# Reading a nanobody interface with an anti-sigma factor antagonist

The target, an anti-sigma factor antagonist from Pseudonocardiaceae: MTAADVVVHAQGSTIEIRLSGEIDLSNSDAVREKIFASISNHLVAVTLDLSEVSYIDSAGLRVLFALTERLRLLQTKCTMIAPPGSPTRRVLEMTGMNSVAELKP

The starting nanobody (VHH): EVQLVESGGGVVQPGGSLRLSCAASGFTFSDFFMYWYRQAAGIERELIASILENGLTSYVDSVKGRFTISRDNSENTMYLQMNSLRAEDTGLYYCAAITFADRRTYFYWGQGTLVTVSS

Predicted structure:
Amino acid sequence: MTAADVVVHAQGSTIEIRLSGEIDLSNSDAVREKIFASISNHLVAVTLDLSEVSYIDSAGLRVLFALTERLRLLQTKCTMIAPPGSPTRRVLEMTGMNSVAELKP
Amino acid sequence: EVQLVESGGGVVQPGGSLRLSCAASGFTFSDFFMYWYRQAAGIERELIASILENGLTSYVDSVKGRFTISRDNSENTMYLQMNSLRAEDTGLYYCAAITFADRRTYFYWGQGTLVTVSS
């Protein structure tokens, strides 16, 4: 199983979720489960920090797009952090993630 | 090897409709994220719609409610139904695909099909 960490930090009605490592088909279900377990209907905002993600493929992107759809239904703001110029930032931009989430440096 | 070919562009009056097609070859279509971009004169190519391999769609605000992206995996074809067309929709429309292989990301583009909304 490809190695990835999911760290959740909650503060009142907001949470920050930090992902690190590589996300692909071998671990995407586990990553999805950990992320979605932290999402409740009381949240006003979720920040997903991807600055330490070194690789993400279509399986990982499916998890991220599923998160944005879940948060849209909950009327919860979704922000994703990815450094400008990083491979992860480029993939997010080319796949249209900025139309469903706010991308920040 | 990977090829994307757009068709269905043409001249239409404001308020009219067009259906664009993107025929794909050289890859397993059902595994890929597919996109429509457009480019008006003097402007960067902009993403307007996306469809994931599982059928989940997204749109930019300027086309929501007017454009519908869809895919037919049995025919390896993606579509863009464009209704209520406006002069601002005039431009060259590209399909695009993203593939992942050998821990690399590859982006592929079609040649474009021209849409002219005459007003």

Residues are numbered sequentially along each chain, not by an antibody scheme. Every structure here is a prediction, and every binding outcome is computed from its interface rather than measured.

The target's site combines helical residues, including S58, L61, R62, R90, V91, M94 and T95, with loop residues such as E22, D24 and Y55 to D57. It thus offers nonpolar surface alongside charges of both signs. Each variant is built on and compared with the template, the best design so far.

## 1. Y35F

With Y35F, the modelled interface improves. In CDR1, tyrosine lies against target T95, whereas phenylalanine reaches both M94 and T95. Shedding the hydroxyl probably suits this largely nonpolar patch. F35 enters the template.

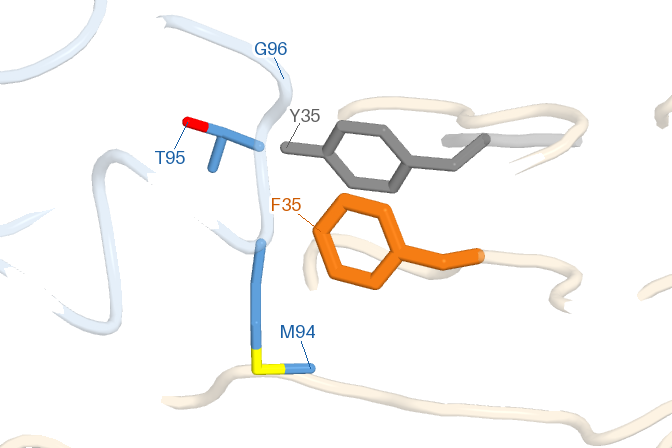
Y35F beside target M94, T95 and G96, with the old side chain gray, the new one orange and target residues blue. These views use one predicted model apiece and draw its polar contacts as dashes; the discussion ignores those that don't recur across predictions.

## 2. F35T + R104F

F35T + R104F sends computed binding down. The short threonine only grazes target M94 and leaves T95, while CDR3 position 104 skims target Y55 before and after. Lost packing at 35 is the likelier cause, though neither mutation is isolated. New contacts elsewhere, including a hydrogen bond from binder S50 to the target's T95 backbone, do not compensate.

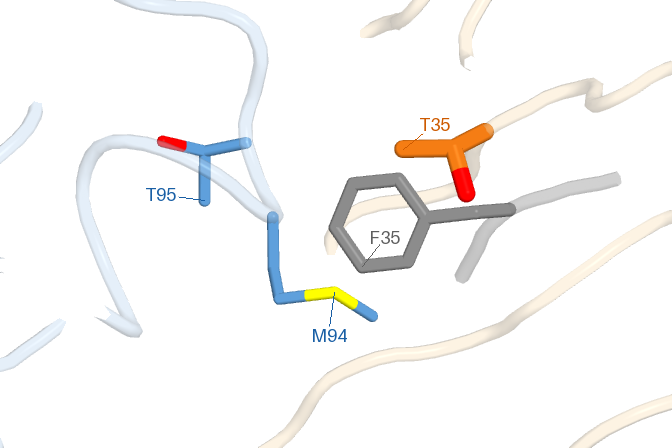
F35T beside target M94 and T95.

## 3. R104K + F107K

The R104K + F107K variant is predicted to bind more weakly. In CDR3, F107 covers target R90, V91 and M94; lysine keeps only M94, adding a hydrogen bond to its backbone. K104 has no stable partner. The pose shifts, separating binder F35 from target M94 and binder R103 from target D24, so the ring may help seat the nanobody.

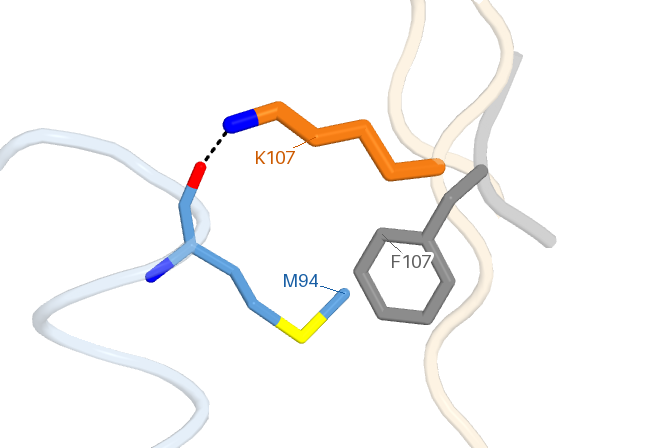
F107K near target M94, with the old binder laid onto the new pose.

## 4. F107Y

F107Y leaves computed binding about level. Tyrosine still rests on target R90 and M94, though no longer on V91, suggesting that either aromatic ring serves here. The template keeps F107.

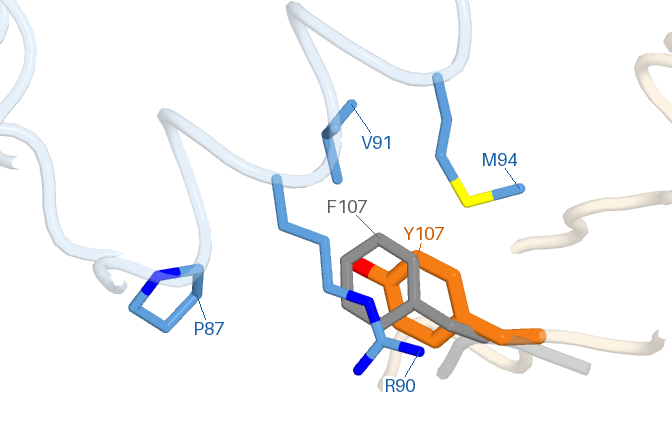
F107Y among target P87, R90, V91 and M94.

## 5. F33H + F100M

Under F33H + F100M, the modelled interface deteriorates. In the template, F33 of CDR1 meets target S58, L61 and T95, while F100 of CDR3 spans target Y55 through S58, L61 and V91. The variant cannot be placed reliably, so its contacts are unknown, and either mutation could be responsible.

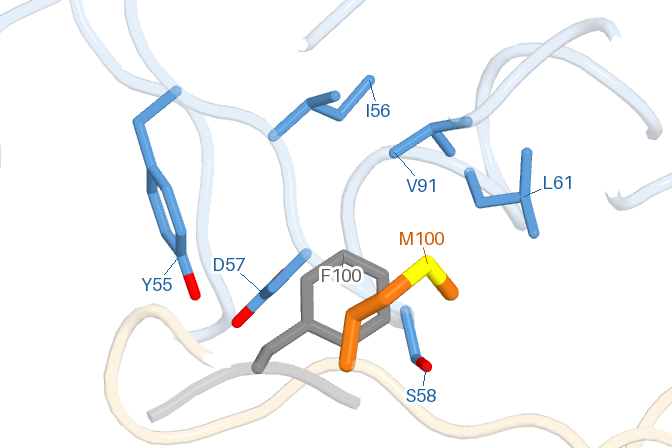
F100M with target Y55 through S58, L61 and V91.

## 6. I98T

I98T brings computed binding down. The CDR3 isoleucine sits against target V91 and M94, and with threonine no dependable pose emerges. A smaller, more polar side chain is presumably a poor partner for these hydrophobic residues.

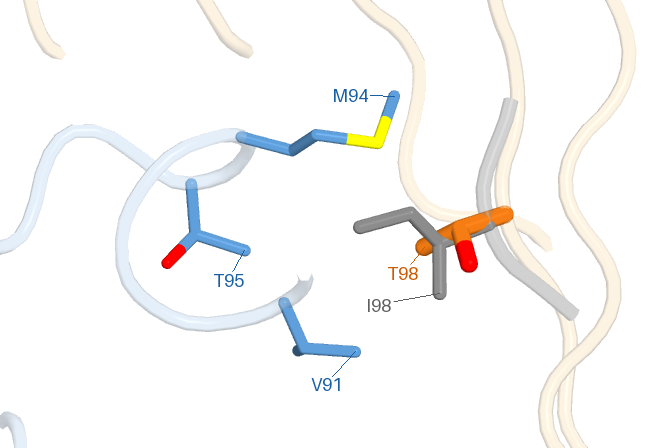
I98T beside target V91, M94 and T95.

## 7. R103M

With R103M, the nanobody is predicted to bind more weakly. The CDR3 arginine forms salt bridges with target E22 and D24 and leans on Y55. Methionine still touches E22 and Y55 but is neutral, which suggests that charge matters here beyond packing.

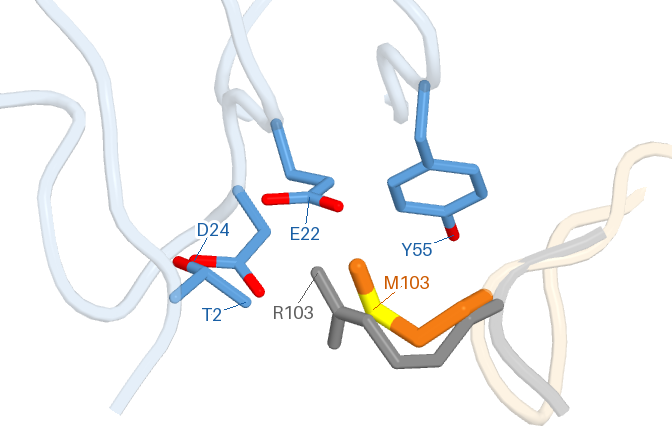
R103M with target T2, E22, D24 and Y55.

## 8. F100Y

After F100Y, the modelled interface deteriorates. Tyrosine holds on to target Y55 and D57 but gives up I56, S58, L61 and V91. The added hydroxyl, tolerated at binder position 107, seems to keep this ring from settling in.

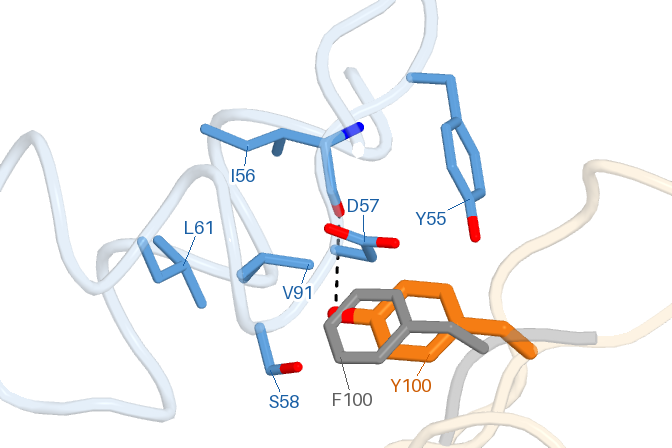
F100Y with target Y55 through S58, L61 and V91.

## 9. F35M

The F35M variant is predicted to bind about as tightly as the template. Methionine retains the contact with target M94 while losing T95. Position 35 therefore appears to need nonpolar bulk more than a ring. F35 stays.

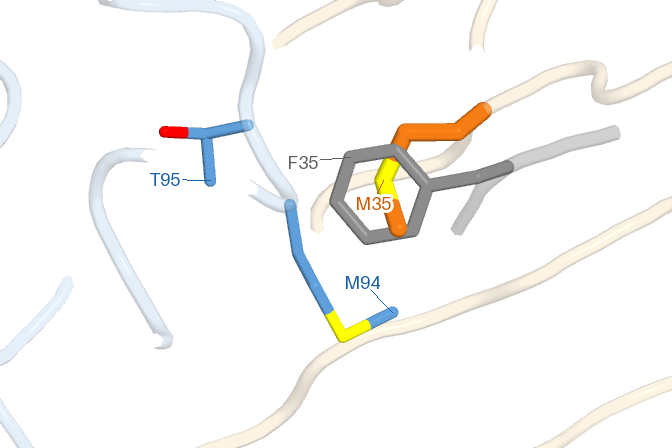
F35M beside target M94 and T95.

## 10. I98V + R103S

With I98V + R103S, computed binding goes down sharply. Valine shortens the side chain that meets target V91 and M94, and serine removes the charge that pairs with target E22 and D24. Both losses may contribute, but the variant's placement is too uncertain to show new contacts.

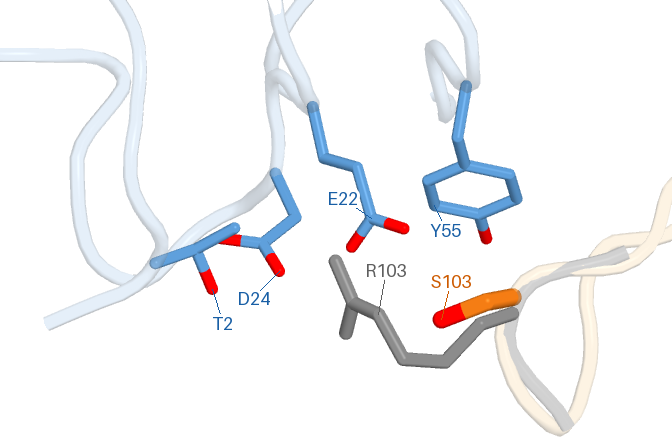
R103S with target T2, E22, D24 and Y55.

## 11. F100R + R104T

F100R + R104T makes the modelled interface deteriorate severely, leaving no trustworthy pose. Binder R104 only brushes target Y55 in the template, whereas F100 has a broad footprint that includes target I56, L61 and V91. Putting a charge against that nonpolar surface is plausibly the larger problem.

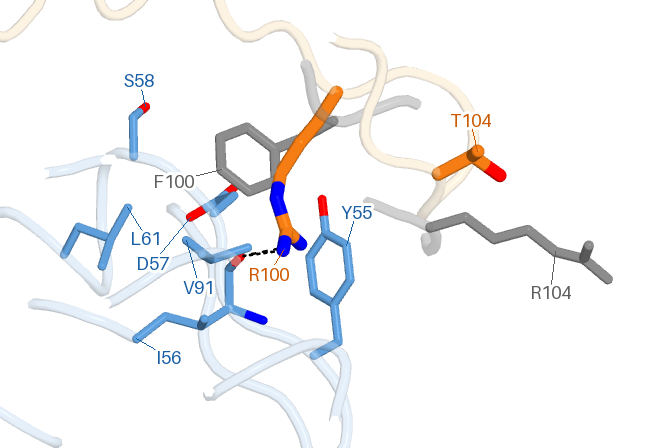
F100R + R104T with target Y55 through S58, L61 and V91.

## 12. F33L + N54D

The F33L + N54D variant is predicted to bind more tightly. Leucine sits lightly against target S58 and L61, where phenylalanine packs more closely and also reaches T95. In CDR2, aspartate turns a simple contact with target R62 into a salt bridge. Framework Y37 also gains a hydrogen bond to the target's M94 backbone. This comparison cannot divide the credit, and both mutations join the template.

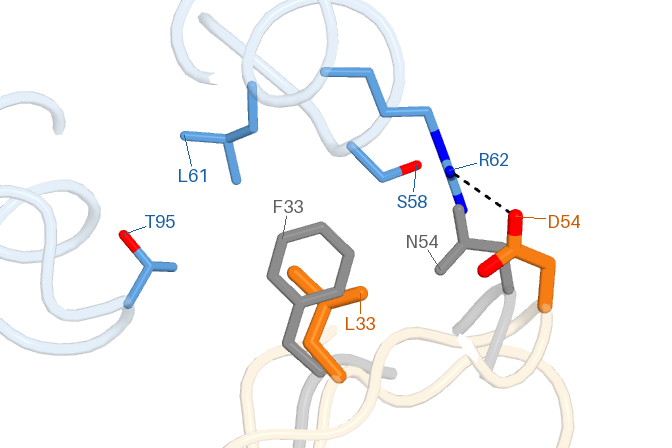
F33L + N54D with target S58, L61, R62 and T95.

## 13. L33F

The reversal L33F drives computed binding far down. Phenylalanine recovers its packing against target S58, L61 and T95, so the contacts alone do not explain the drop; perhaps the ring crowds the helix. Because binder D54 is unchanged, this variant isolates a preference for leucine in this background. L33 remains.

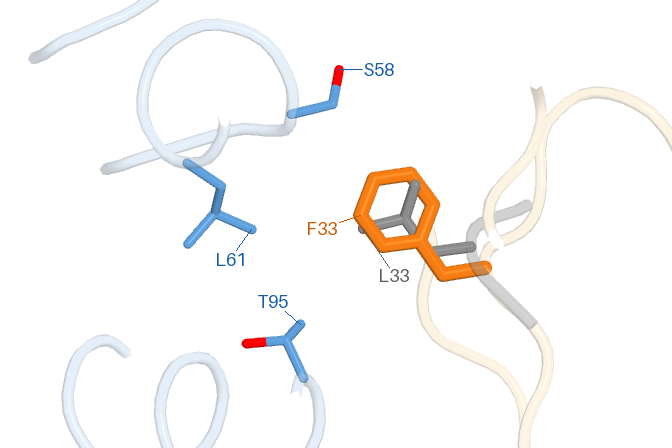
L33F beside target S58, L61 and T95.

## 14. L52D

With L52D, the modelled interface improves. The CDR2 leucine hardly reaches target R62, while aspartate forms a salt bridge with it, alongside binder E53 and D54. Charge complementarity apparently outweighs the loss of packing between binder Y37 and target M94. D52 is carried forward.

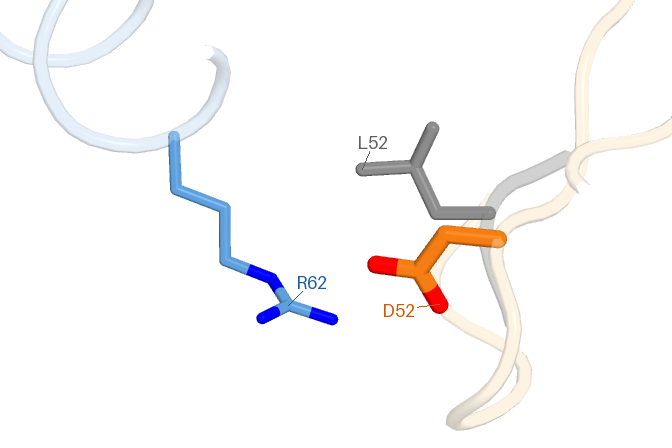
L52D beside target R62.

## 15. F100T

The F100T variant is predicted to bind much more weakly. In the current template, phenylalanine lies along target Y55 through S58; with threonine, the nanobody finds no convincing position. A small polar side chain probably cannot cover that stretch.

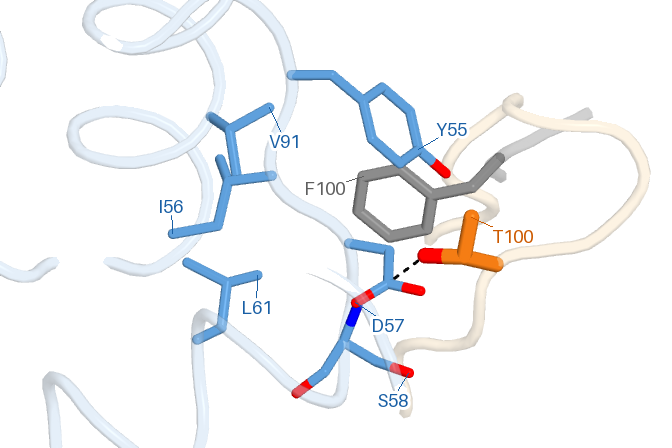
F100T with target Y55 through S58, L61 and V91.

## 16. T105V + F107K

Under T105V + F107K, computed binding goes down steeply, and the pose becomes uncertain. In the template, T105 of CDR3 only skirts target Y55, I56 and V91, while F107 rests on target R90, V91 and M94. Suspicion again falls on lysine at 107, although it again comes with another mutation.

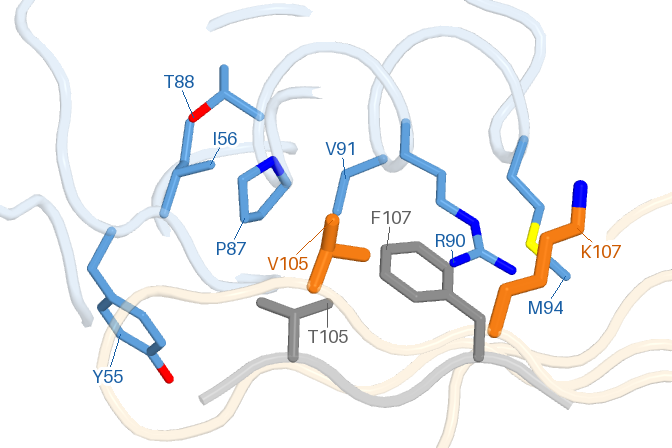
T105V + F107K near target Y55, I56, R90, V91 and M94, with the variant laid onto the template's pose.

## 17. D54N + F107Y

D54N + F107Y leaves the modelled interface about as good as before. Asparagine gives up the salt bridge to target R62, while tyrosine preserves the ring's packing and adds a hydrogen bond to the target's V91 backbone. Binder F100 trades target Y55 and I56 for V91. Either the D54 charge contributes little or these effects cancel. The template is unchanged.

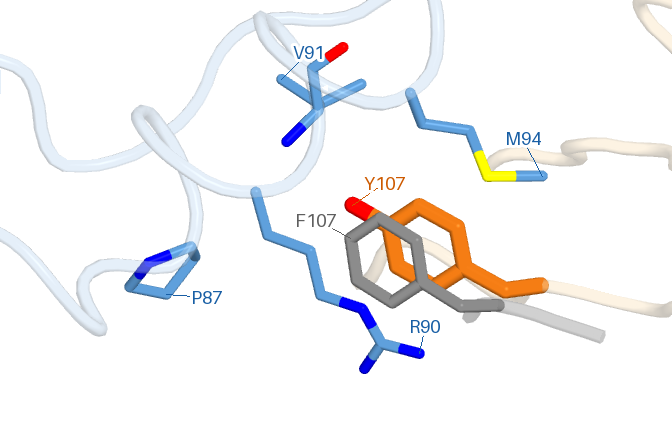
F107Y among target P87, R90, V91 and M94.

## What this target wants from a binder

The best design carries F33L + Y35F + L52D + N54D. It is predicted to bind far more tightly than the start, with moderate confidence in its modelled interface.

Its sequence: EVQLVESGGGVVQPGGSLRLSCAASGFTFSDFLMFWYRQAAGIERELIASIDEDGLTSYVDSVKGRFTISRDNSENTMYLQMNSLRAEDTGLYYCAAITFADRRTYFYWGQGTLVTVSS

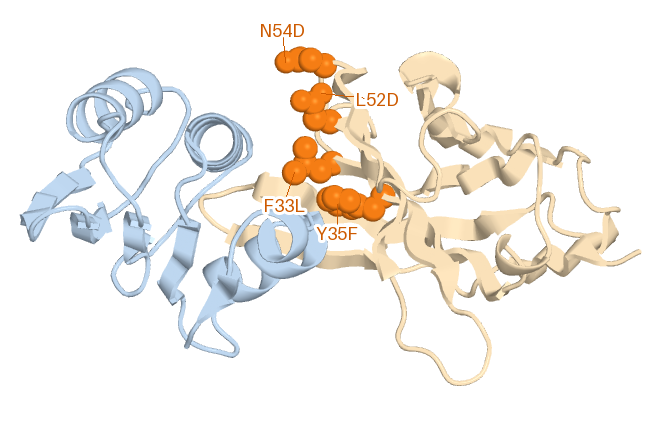
The whole final complex, with the target pale blue, the binder pale orange and side chains that differ from the start as orange spheres.

The predictions favor a nonpolar cluster around target V91, M94 and T95. The binder supplies it with phenylalanine or methionine at 35, isoleucine at 98 and phenylalanine or tyrosine at 107. Framework Y37 and W109 also engage target M94, though neither is varied. Along target Y55 through S58, phenylalanine at binder position 100 outperforms every replacement tried.

The favored charges complement the target's: binder R103 faces E22 and D24, and an acidic CDR2 faces R62, with firmer evidence for D52 than for D54. At binder position 33, leucine is preferred to phenylalanine despite its lighter contact.

The predictions argue against a hydroxyl at binder positions 35, 98 or 100 and against a neutral residue at 103. Positive charge at 100 or 107 also looks unfavorable, although that evidence comes only from paired mutations.